Interface mutations in a minibinder against an HTH marR-type domain-containing protein

Target sequence: MRWLSERELRTWQGFLTAATVLTRLVEQQLKEEAGLSHPQYEVLVRLSAAPGGELRMTELAEVAVTSKSGLTYQVGQLEKAGLVRRKSCPSDVRGVVAALTDEGWRKLREVAPGHAELVRRHFVDGLSERQFAALSDGVDALAARLAPQEP

Starting binder sequence: MSVEERKRIIRKIIRMLSLFIALLQVMYKTFKEEGAPGEEIESVKRHLEKAKRLAERLLKELKSL

Structure prediction before any mutation:
Amino acid sequence: MRWLSERELRTWQGFLTAATVLTRLVEQQLKEEAGLSHPQYEVLVRLSAAPGGELRMTELAEVAVTSKSGLTYQVGQLEKAGLVRRKSCPSDVRGVVAALTDEGWRKLREVAPGHAELVRRHFVDGLSERQFAALSDGVDALAARLAPQEP
Amino acid sequence: MSVEERKRIIRKIIRMLSLFIALLQVMYKTFKEEGAPGEEIESVKRHLEKAKRLAERLLKELKSL
Repeated sequence: MRWLSERELRTWQGFLTAATVLTRLVEQQLKEEAGLSHPQYEVLVRLSAAPGGELRMTELAEVAVTSKSGLTYQVGQLEKAGLVRRKSCPSDVRGVVAALTDEGWRKLREVAPGHAELVRRHFVDGLSERQFAALSDGVDALAARLAPQEP
Repeated sequence: MSVEERKRIIRKIIRMLSLFIALLQVMYKTFKEEGAPGEEIESVKRHLEKAKRLAERLLKELKSL
């Protein structure tokens, strides 16, 4: 058993701090620019990642972090805001499909440049080219080593 | 660490991945609409699929707790 050195502790703490601060900055920008809660934003993200920008409510519940009743509430709020539309499922008359509207897509496109700019400003531009290349090599090596096993 | 603390940590990681997935999704759609080079579109698609698979596995872990 070998304890972490001072440099190793400092680097580990710096990594955790940078990741936490950067994530909070992006979340704050999303709230300020889009006026969305985190659960609402996650619904838009899940729909945007689905084929055609839509999922059956049962499928959306399977990928959601929130409870089923919480999901129904958030979809309702998004529908009131015009960002999501609920419709009957063509293949199952009892099924309900949640779909991104054009305004929902526009909202995601509206906030994405600010997200990218935060990453550029605070992650990329904060390092010299040489520092970024070294970080990139290190991160690539770690990602390859820690990658989950996939069939 | 308690089960509830473990769940809270996994939820935070999934939220961070969701932010990245959202960025990639918008980039992918924008690049396709603007006719970006095929290599750029495919690169974004690879990153998007990789991020989605990781998030799915973390969500399964969360639900198993």

The target was an HTH marR-type domain-containing protein, and the binder was a 65-residue minibinder that met a largely helical site with two helices of its own. In the starting design, helix 1 lay across target residues Thr23, Val26, His38, Tyr41 and Val45, reached the target segment from Trp105 to His115, and touched the target loop residue Val65. Helix 2 contacted target residues Ala49, Glu62, Val63, Pro148 and Gln149. All structures and effects on binding were predicted by computation, and none was measured. Each variant was made from, and compared with, the best design up to that point, termed the current lead.

Variant 1. With Arg11Leu and Arg15Asn in place, predicted binding to the target was about the same as for the starting design. In helix 1, Arg11 had rested against target Val65, while Arg15 had both packed against and hydrogen-bonded to target His38. The variant could not be placed on the target reliably, so the contacts of Leu11 and Asn15 were unknown and offered no explanation. Neither mutation was kept.

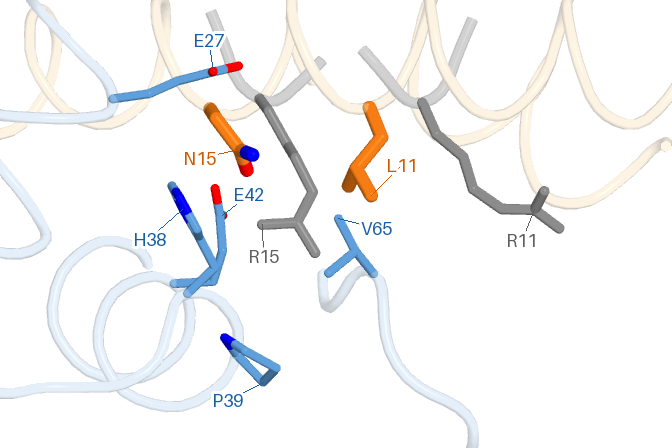
Arg11Leu and Arg15Asn near target Glu27, His38, Glu42 and Val65, with old side chains in gray, new ones in orange and target residues in blue. Here and below, any dashes link polar atoms that lie close in one sampled model; the discussion ignores those that don't recur across predictions.

Variant 2. Under Ala22Trp and Lys52Val, binding was predicted to be preserved. Ala22, in helix 1, had contacted target Tyr41 and Val45. The much larger tryptophan kept Tyr41, reached target Leu108 and Ala112, and hydrogen-bonded to the Leu108 backbone. In helix 2, Val52 gave up the packing and backbone hydrogen bond that the lysine had made with target Ala49. Other contacts shifted too: binder Met16 gained target Val26, for example, while binder Ile21 lost target Val45. Gains and losses may have cancelled, and the starting design remained the current lead.

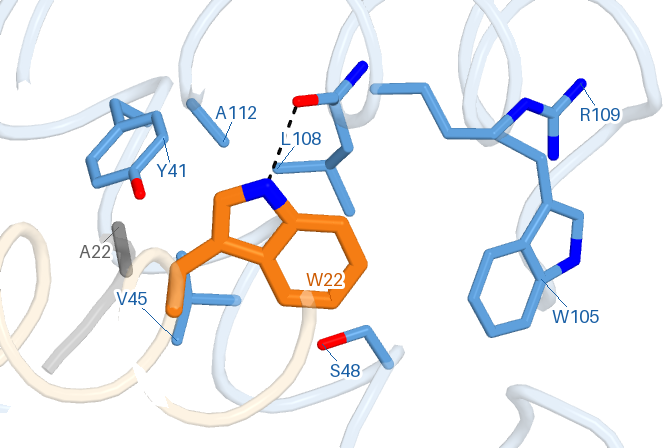
Ala22Trp among target Tyr41, Val45, Trp105, Leu108 and Ala112.

Variant 3. Glu56Asn, applied to the starting design, yielded a binder of equivalent computed strength. Glu56, in helix 2, had made no persistent contact with the target, and the shorter, neutral asparagine only grazed target Arg46. Little was gained or lost at the interface, consistent with the outcome, and the current lead was unchanged.

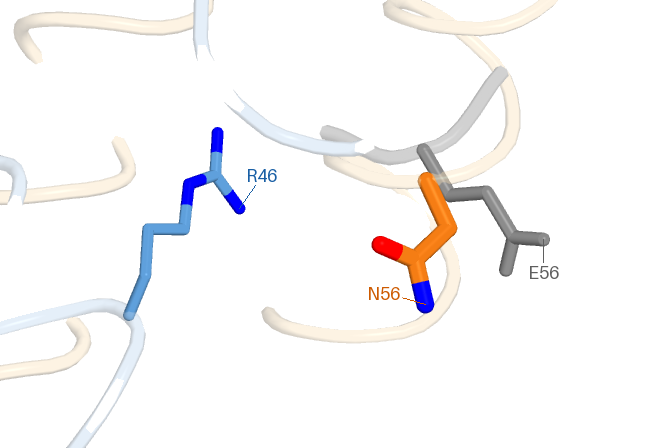
Glu56Asn beside target Arg46.

Variant 4. With Ile14Val and Lys52Arg included, the binder was expected to track the current lead closely. Both mutations were conservative. Val14, in helix 1, touched target Val65 as the isoleucine had, and Arg52 still lay against target Ala49, although without the hydrogen bond to its backbone. Hydrogen bonds involving backbone atoms appeared between binder Arg15 and target His38, and between binder Lys63 and target Ala64. These exchanges brought no evident net benefit, and the pair was dropped.

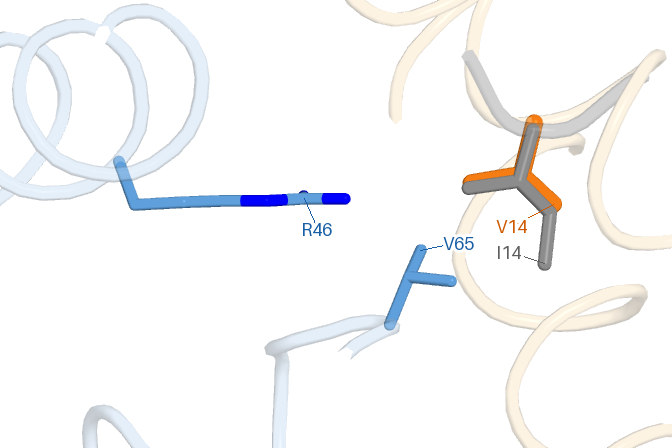
Ile14Val with target Arg46 and Val65.

Variant 5. Modelled engagement of the target by the Leu54His variant persisted essentially unchanged. Leu54, in helix 2, had only brushed target Pro148, and the more polar histidine found no lasting partner, which suggested a peripheral position. Elsewhere, binder Lys63 gained a hydrogen bond to the target Ala64 backbone, and binder Ala22 lost contact with target Val45. The mutation was not retained.

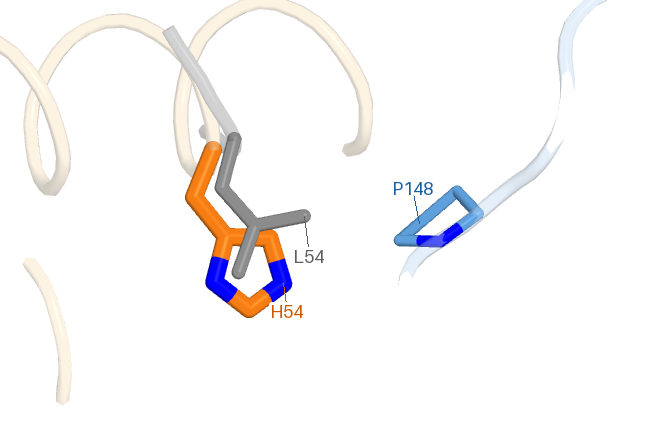
Leu54His near target Pro148.

Variant 6. The binder bearing Leu19Ala was predicted to stick to the target far better than the current lead. Leu19, in the middle of helix 1, had pressed against target Val26 and Tyr41, whereas the alanine contacted target His115. Nearby, binder Met16 picked up target Val26, and binder Ser18 formed a hydrogen bond to target Arg46. Binder Lys63 moved its hydrogen bond from the backbone of target Glu62 to that of Ala64. A plausible inference was that leucine had been too bulky for this spot and that a methyl group let the helix seat more comfortably. This variant became the current lead.

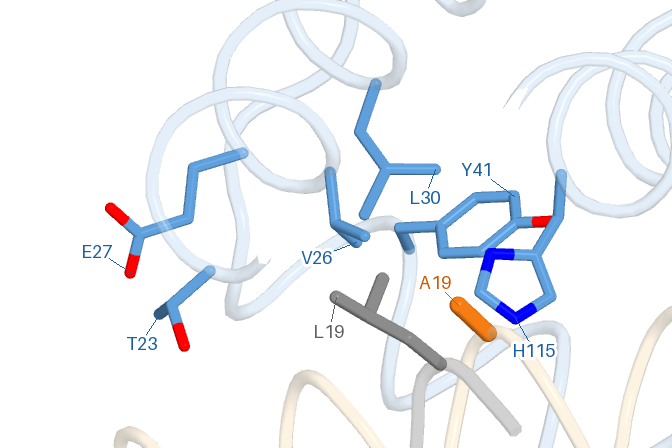
Leu19Ala among target Val26, Leu30, Tyr41 and His115.

Variant 7. With Leu59Val added, predicted binding was stronger than for the current lead. Leu59, in helix 2, had contacted target Val63 and Val65 in that design, and the valine kept only Val63. The contacts alone did not explain the gain, although a shorter hydrophobic side chain may have fitted more easily beside the target loop. Leu59Val was carried forward with Leu19Ala.

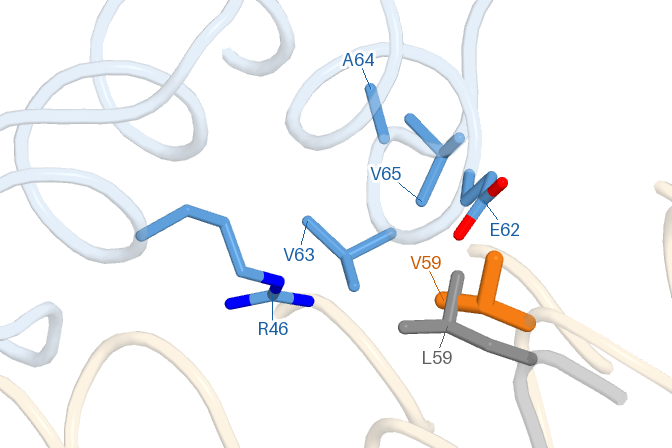
Leu59Val beside target Arg46 and the stretch from Glu62 to Val65.

Variant 8. Under Arg15Lys and Val59Leu, computed binding was impaired. In the current lead, Arg15 formed a salt bridge with target Glu27 and lay against target His38, and the lysine preserved both interactions. Leu59 regained target Val65. Binder Ser18 and Thr30 added hydrogen bonds to target Glu42 and Arg109, respectively, while binder Ala22 lost target Val45. Because Val59Leu reversed the preceding improvement, it was the likelier cause, although a cost from Lys15 could not be excluded. Both mutations were discarded.

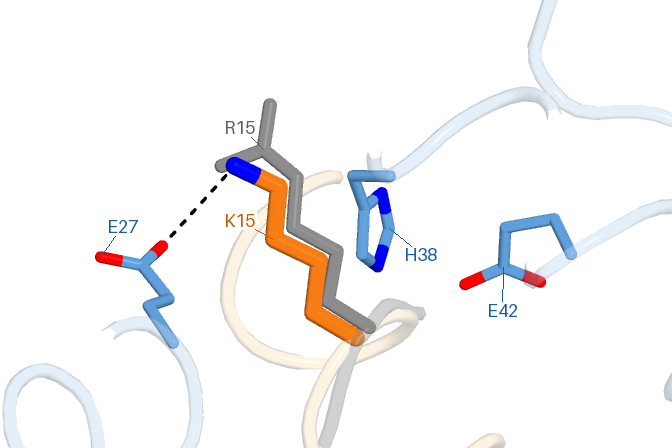
Arg15Lys with target Glu27, His38 and Glu42.

Variant 9. Ala19Phe and Ala22Gly, applied together, yielded a binder predicted to be looser than the current lead. In place of the alanine's packing against target His115, Phe19 spread over target Val26, Glu27, His38 and Tyr41, and its backbone hydrogen-bonded to His115. Gly22 scarcely reached target Tyr41 and Val45, on which Ala22 had rested. The binder's Met16 and Ser18 contacts gained in variant 6 disappeared, and binder Leu23 shifted from target Ala116 to Ala112. Renewed bulk at position 19 may have unseated the helix, but glycine also removes packing surface and tends to destabilize helices, so the effects could not be separated. Neither mutation was kept.

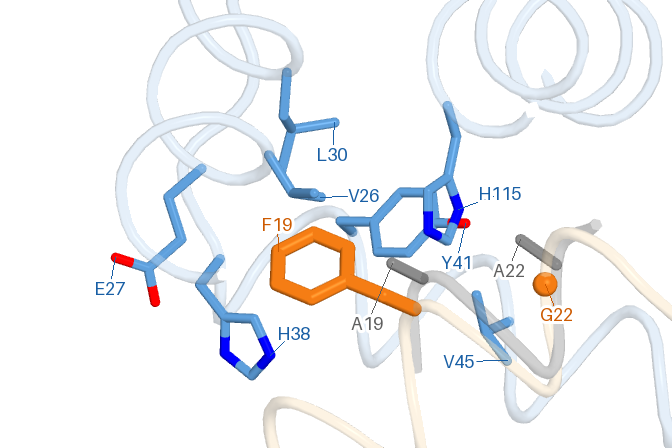
Ala19Phe and Ala22Gly among target Val26, Glu27, His38, Tyr41, Val45 and His115.

Variant 10. With Glu33Arg included, the binder was expected to perform much like the current lead. Glu33, near the end of helix 1, had formed a salt bridge with target Arg109, and the arginine made no sustained target contact. That a charge reversal was tolerated suggested that this bridge contributed little, as is common for ion pairs exposed to water. Glu33 stayed in place.

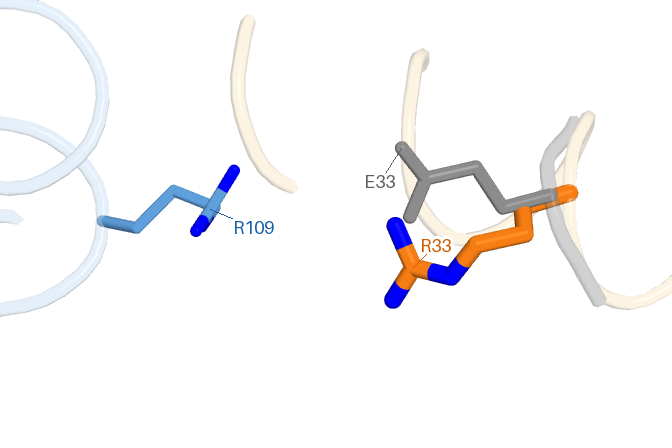
Glu33Arg beside target Arg109.

Variant 11. Predicted engagement of the target by the variant carrying Leu23Ile and Glu33Gln waned sharply. Ile23, in helix 1, contacted target His115 and Ala116 as the leucine had, while Gln33 lost the salt bridge to target Arg109. The adjacent binder residue Ala22 also came away from target Tyr41 and Val45. Since the bridge had been dispensable in variant 10, Leu23Ile was the more probable cause, though it was not tested alone. Isoleucine branches closer to the backbone than leucine and may have altered how the helix sat. The variant was set aside.

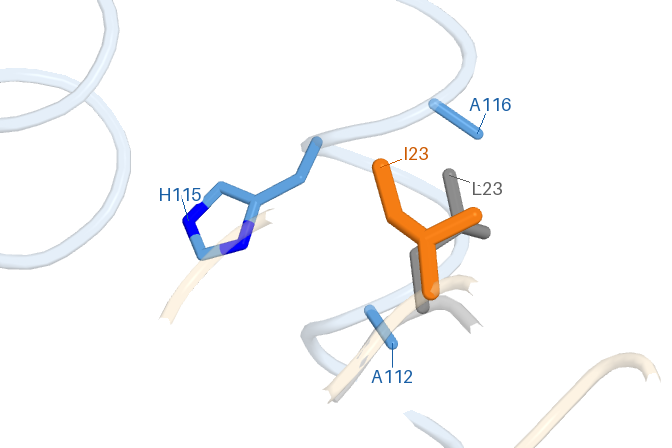
Leu23Ile with target Ala112, His115 and Ala116.

Variant 12. The binder bearing Val26Glu was modelled as sticking to the target far worse than the current lead. Binder Val26, in helix 1, had nestled against target Leu108, Arg109 and Ala112. The glutamate lost Leu108 and, although it still touched Arg109 and Ala112, formed no salt bridge. Binder Ala22 again lost target Tyr41 and Val45, and binder Gln25 no longer packed against target Ser48. New contacts from binder Ser18 to target Glu42 and Val45 evidently did not compensate. A carboxylate is costly to strip of water, and it probably suited this largely nonpolar patch poorly. The valine was retained.

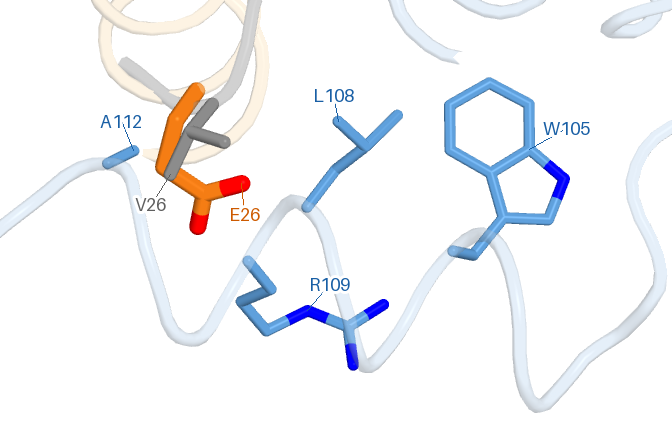
Val26Glu among target Trp105, Leu108, Arg109 and Ala112.

Variant 13. With Glu56Asn in place, now alongside Ala19 and Val59, predicted binding was stronger than for the current lead. In this background Glu56 had leaned on target Val63, whereas Asn56 hydrogen-bonded to target Arg46, which lost its bond to binder Ser18. The same mutation had been neutral in variant 3, where the asparagine hardly reached Arg46. The intervening mutations had presumably positioned helix 2 so that the amide could engage it, illustrating how a mutation's value can depend on its background. Glu56Asn was carried forward.

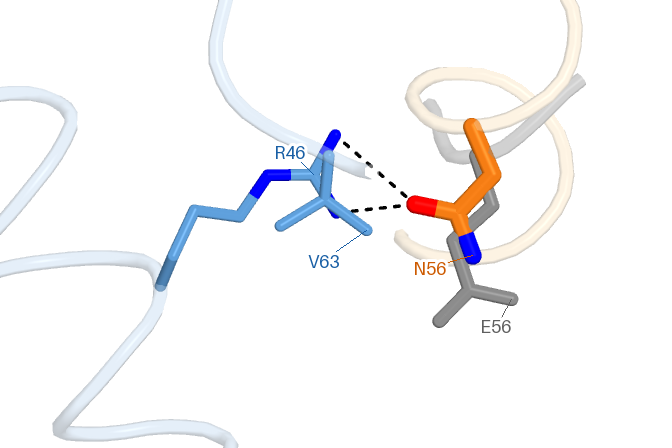
Glu56Asn with target Arg46 and Val63.

Variant 14. Under Ser18Ile and Gln25Ala, both in helix 1, computed binding was improved. Ser18 had made only glancing contact with target Glu42 and Val45, whereas the isoleucine packed against both and against target Tyr41. Ala25 still touched target Ser48 but gave up the glutamine's hydrogen bond to that residue's backbone and its contact with target Trp105. Binder Lys12 and Phe20 gained contacts with target Glu27 and His115, respectively. Added hydrophobic packing at position 18 and reduced bulk at position 25 could each have helped, but neither was tested separately. Both mutations entered the current lead.

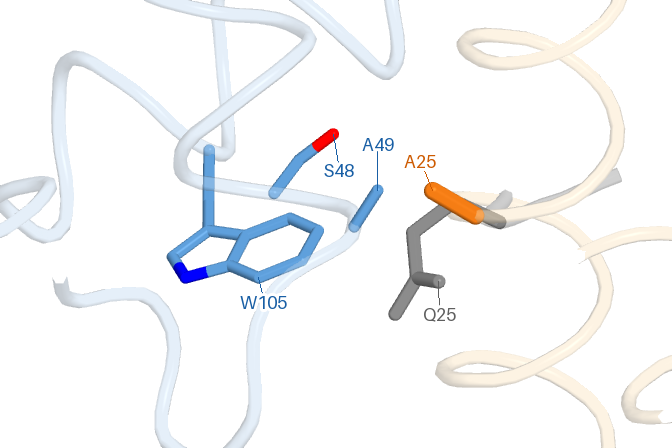
Gln25Ala near target Ser48, Ala49 and Trp105.

Variant 15. Lys12Arg yielded a binder predicted to be equivalent to the current lead. Lys12, in helix 1, had lain against target Glu27. The arginine added a salt bridge to that residue and touched target Thr23, but it also came close to the like-charged target Arg24. Attraction and repulsion may have offset each other, and the mutation was not adopted.

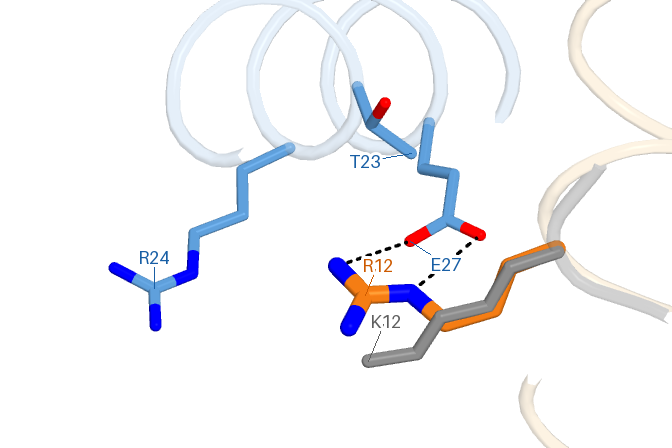
Lys12Arg with target Thr23, Arg24 and Glu27.

Variant 16. With Phe20Tyr included, the binder was expected to match the current lead closely. Phe20, in helix 1, had rested against target His115, and the tyrosine made only marginal contact there. This suggested that neither that packing nor the added hydroxyl mattered much. Phe20 was kept.

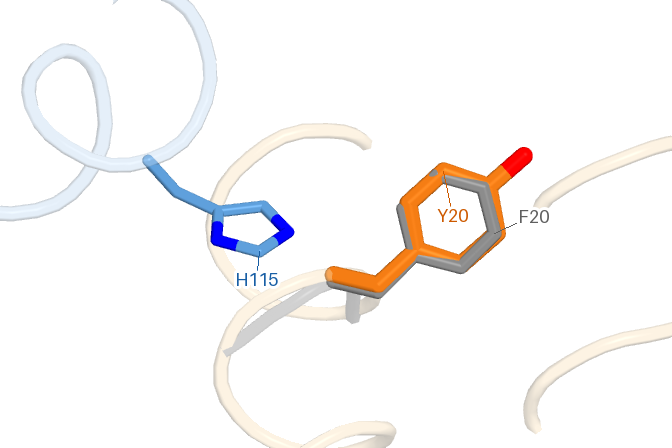
Phe20Tyr beside target His115.

The best design overall was variant 14, which differed from the start by Ser18Ile, Leu19Ala, Gln25Ala, Glu56Asn and Leu59Val. It was predicted to bind far better than the starting design, and its interface was modelled with confidence.

Final binder sequence: MSVEERKRIIRKIIRMLIAFIALLAVMYKTFKEEGAPGEEIESVKRHLEKAKRLANRLVKELKSL

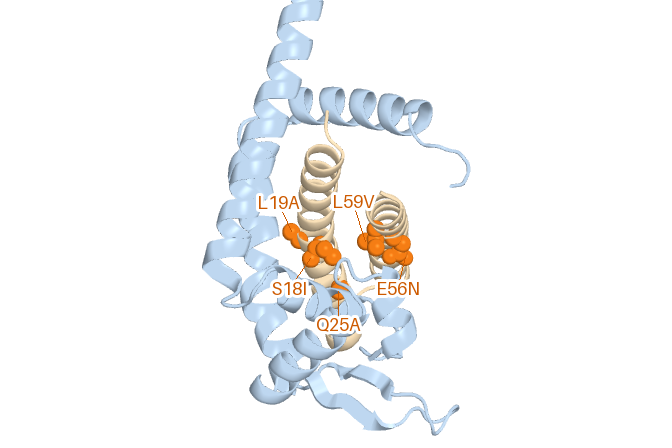
The whole final complex, with the target in pale blue, the binder in pale orange and the side chains that differ from the start as orange spheres.

For this target, the predictions favored a closely fitting hydrophobic face on binder helix 1, formed by positions 18, 19, 22, 23 and 26. The clearest preferences, each shown by a single mutation, were for a small side chain at position 19, where alanine faced target Leu30 and His115, and for nonpolar valine over glutamate at position 26, against target Leu108, Arg109 and Ala112. Paired mutations supported, less directly, Ile18 over target Tyr41 and Val45 together with Ala25 by target Ser48, and Leu23 against target His115 and Ala116. Position 22 accommodated alanine or, in one paired variant, tryptophan. On helix 2, the predictions favored a compact valine at position 59 against target Val63 and, once Ala19 and Val59 were present, an asparagine at position 56 that hydrogen-bonded to target Arg46.

The predictions argued against bulk at binder position 19, a negative charge at 26 and leucine at 59, and more tentatively against glycine at 22 and isoleucine at 23. Both of the largest predicted losses coincided with binder Ala22 leaving target Tyr41 and Val45 together, so that contact appeared worth preserving. The changes tried at binder positions 12, 14, 20, 33, 52 and 54 made little difference, even when a salt bridge was added or removed. Predicted binding appeared to depend more on side chains of suitable size and polarity in the middle of the interface than on extra contacts around its edge.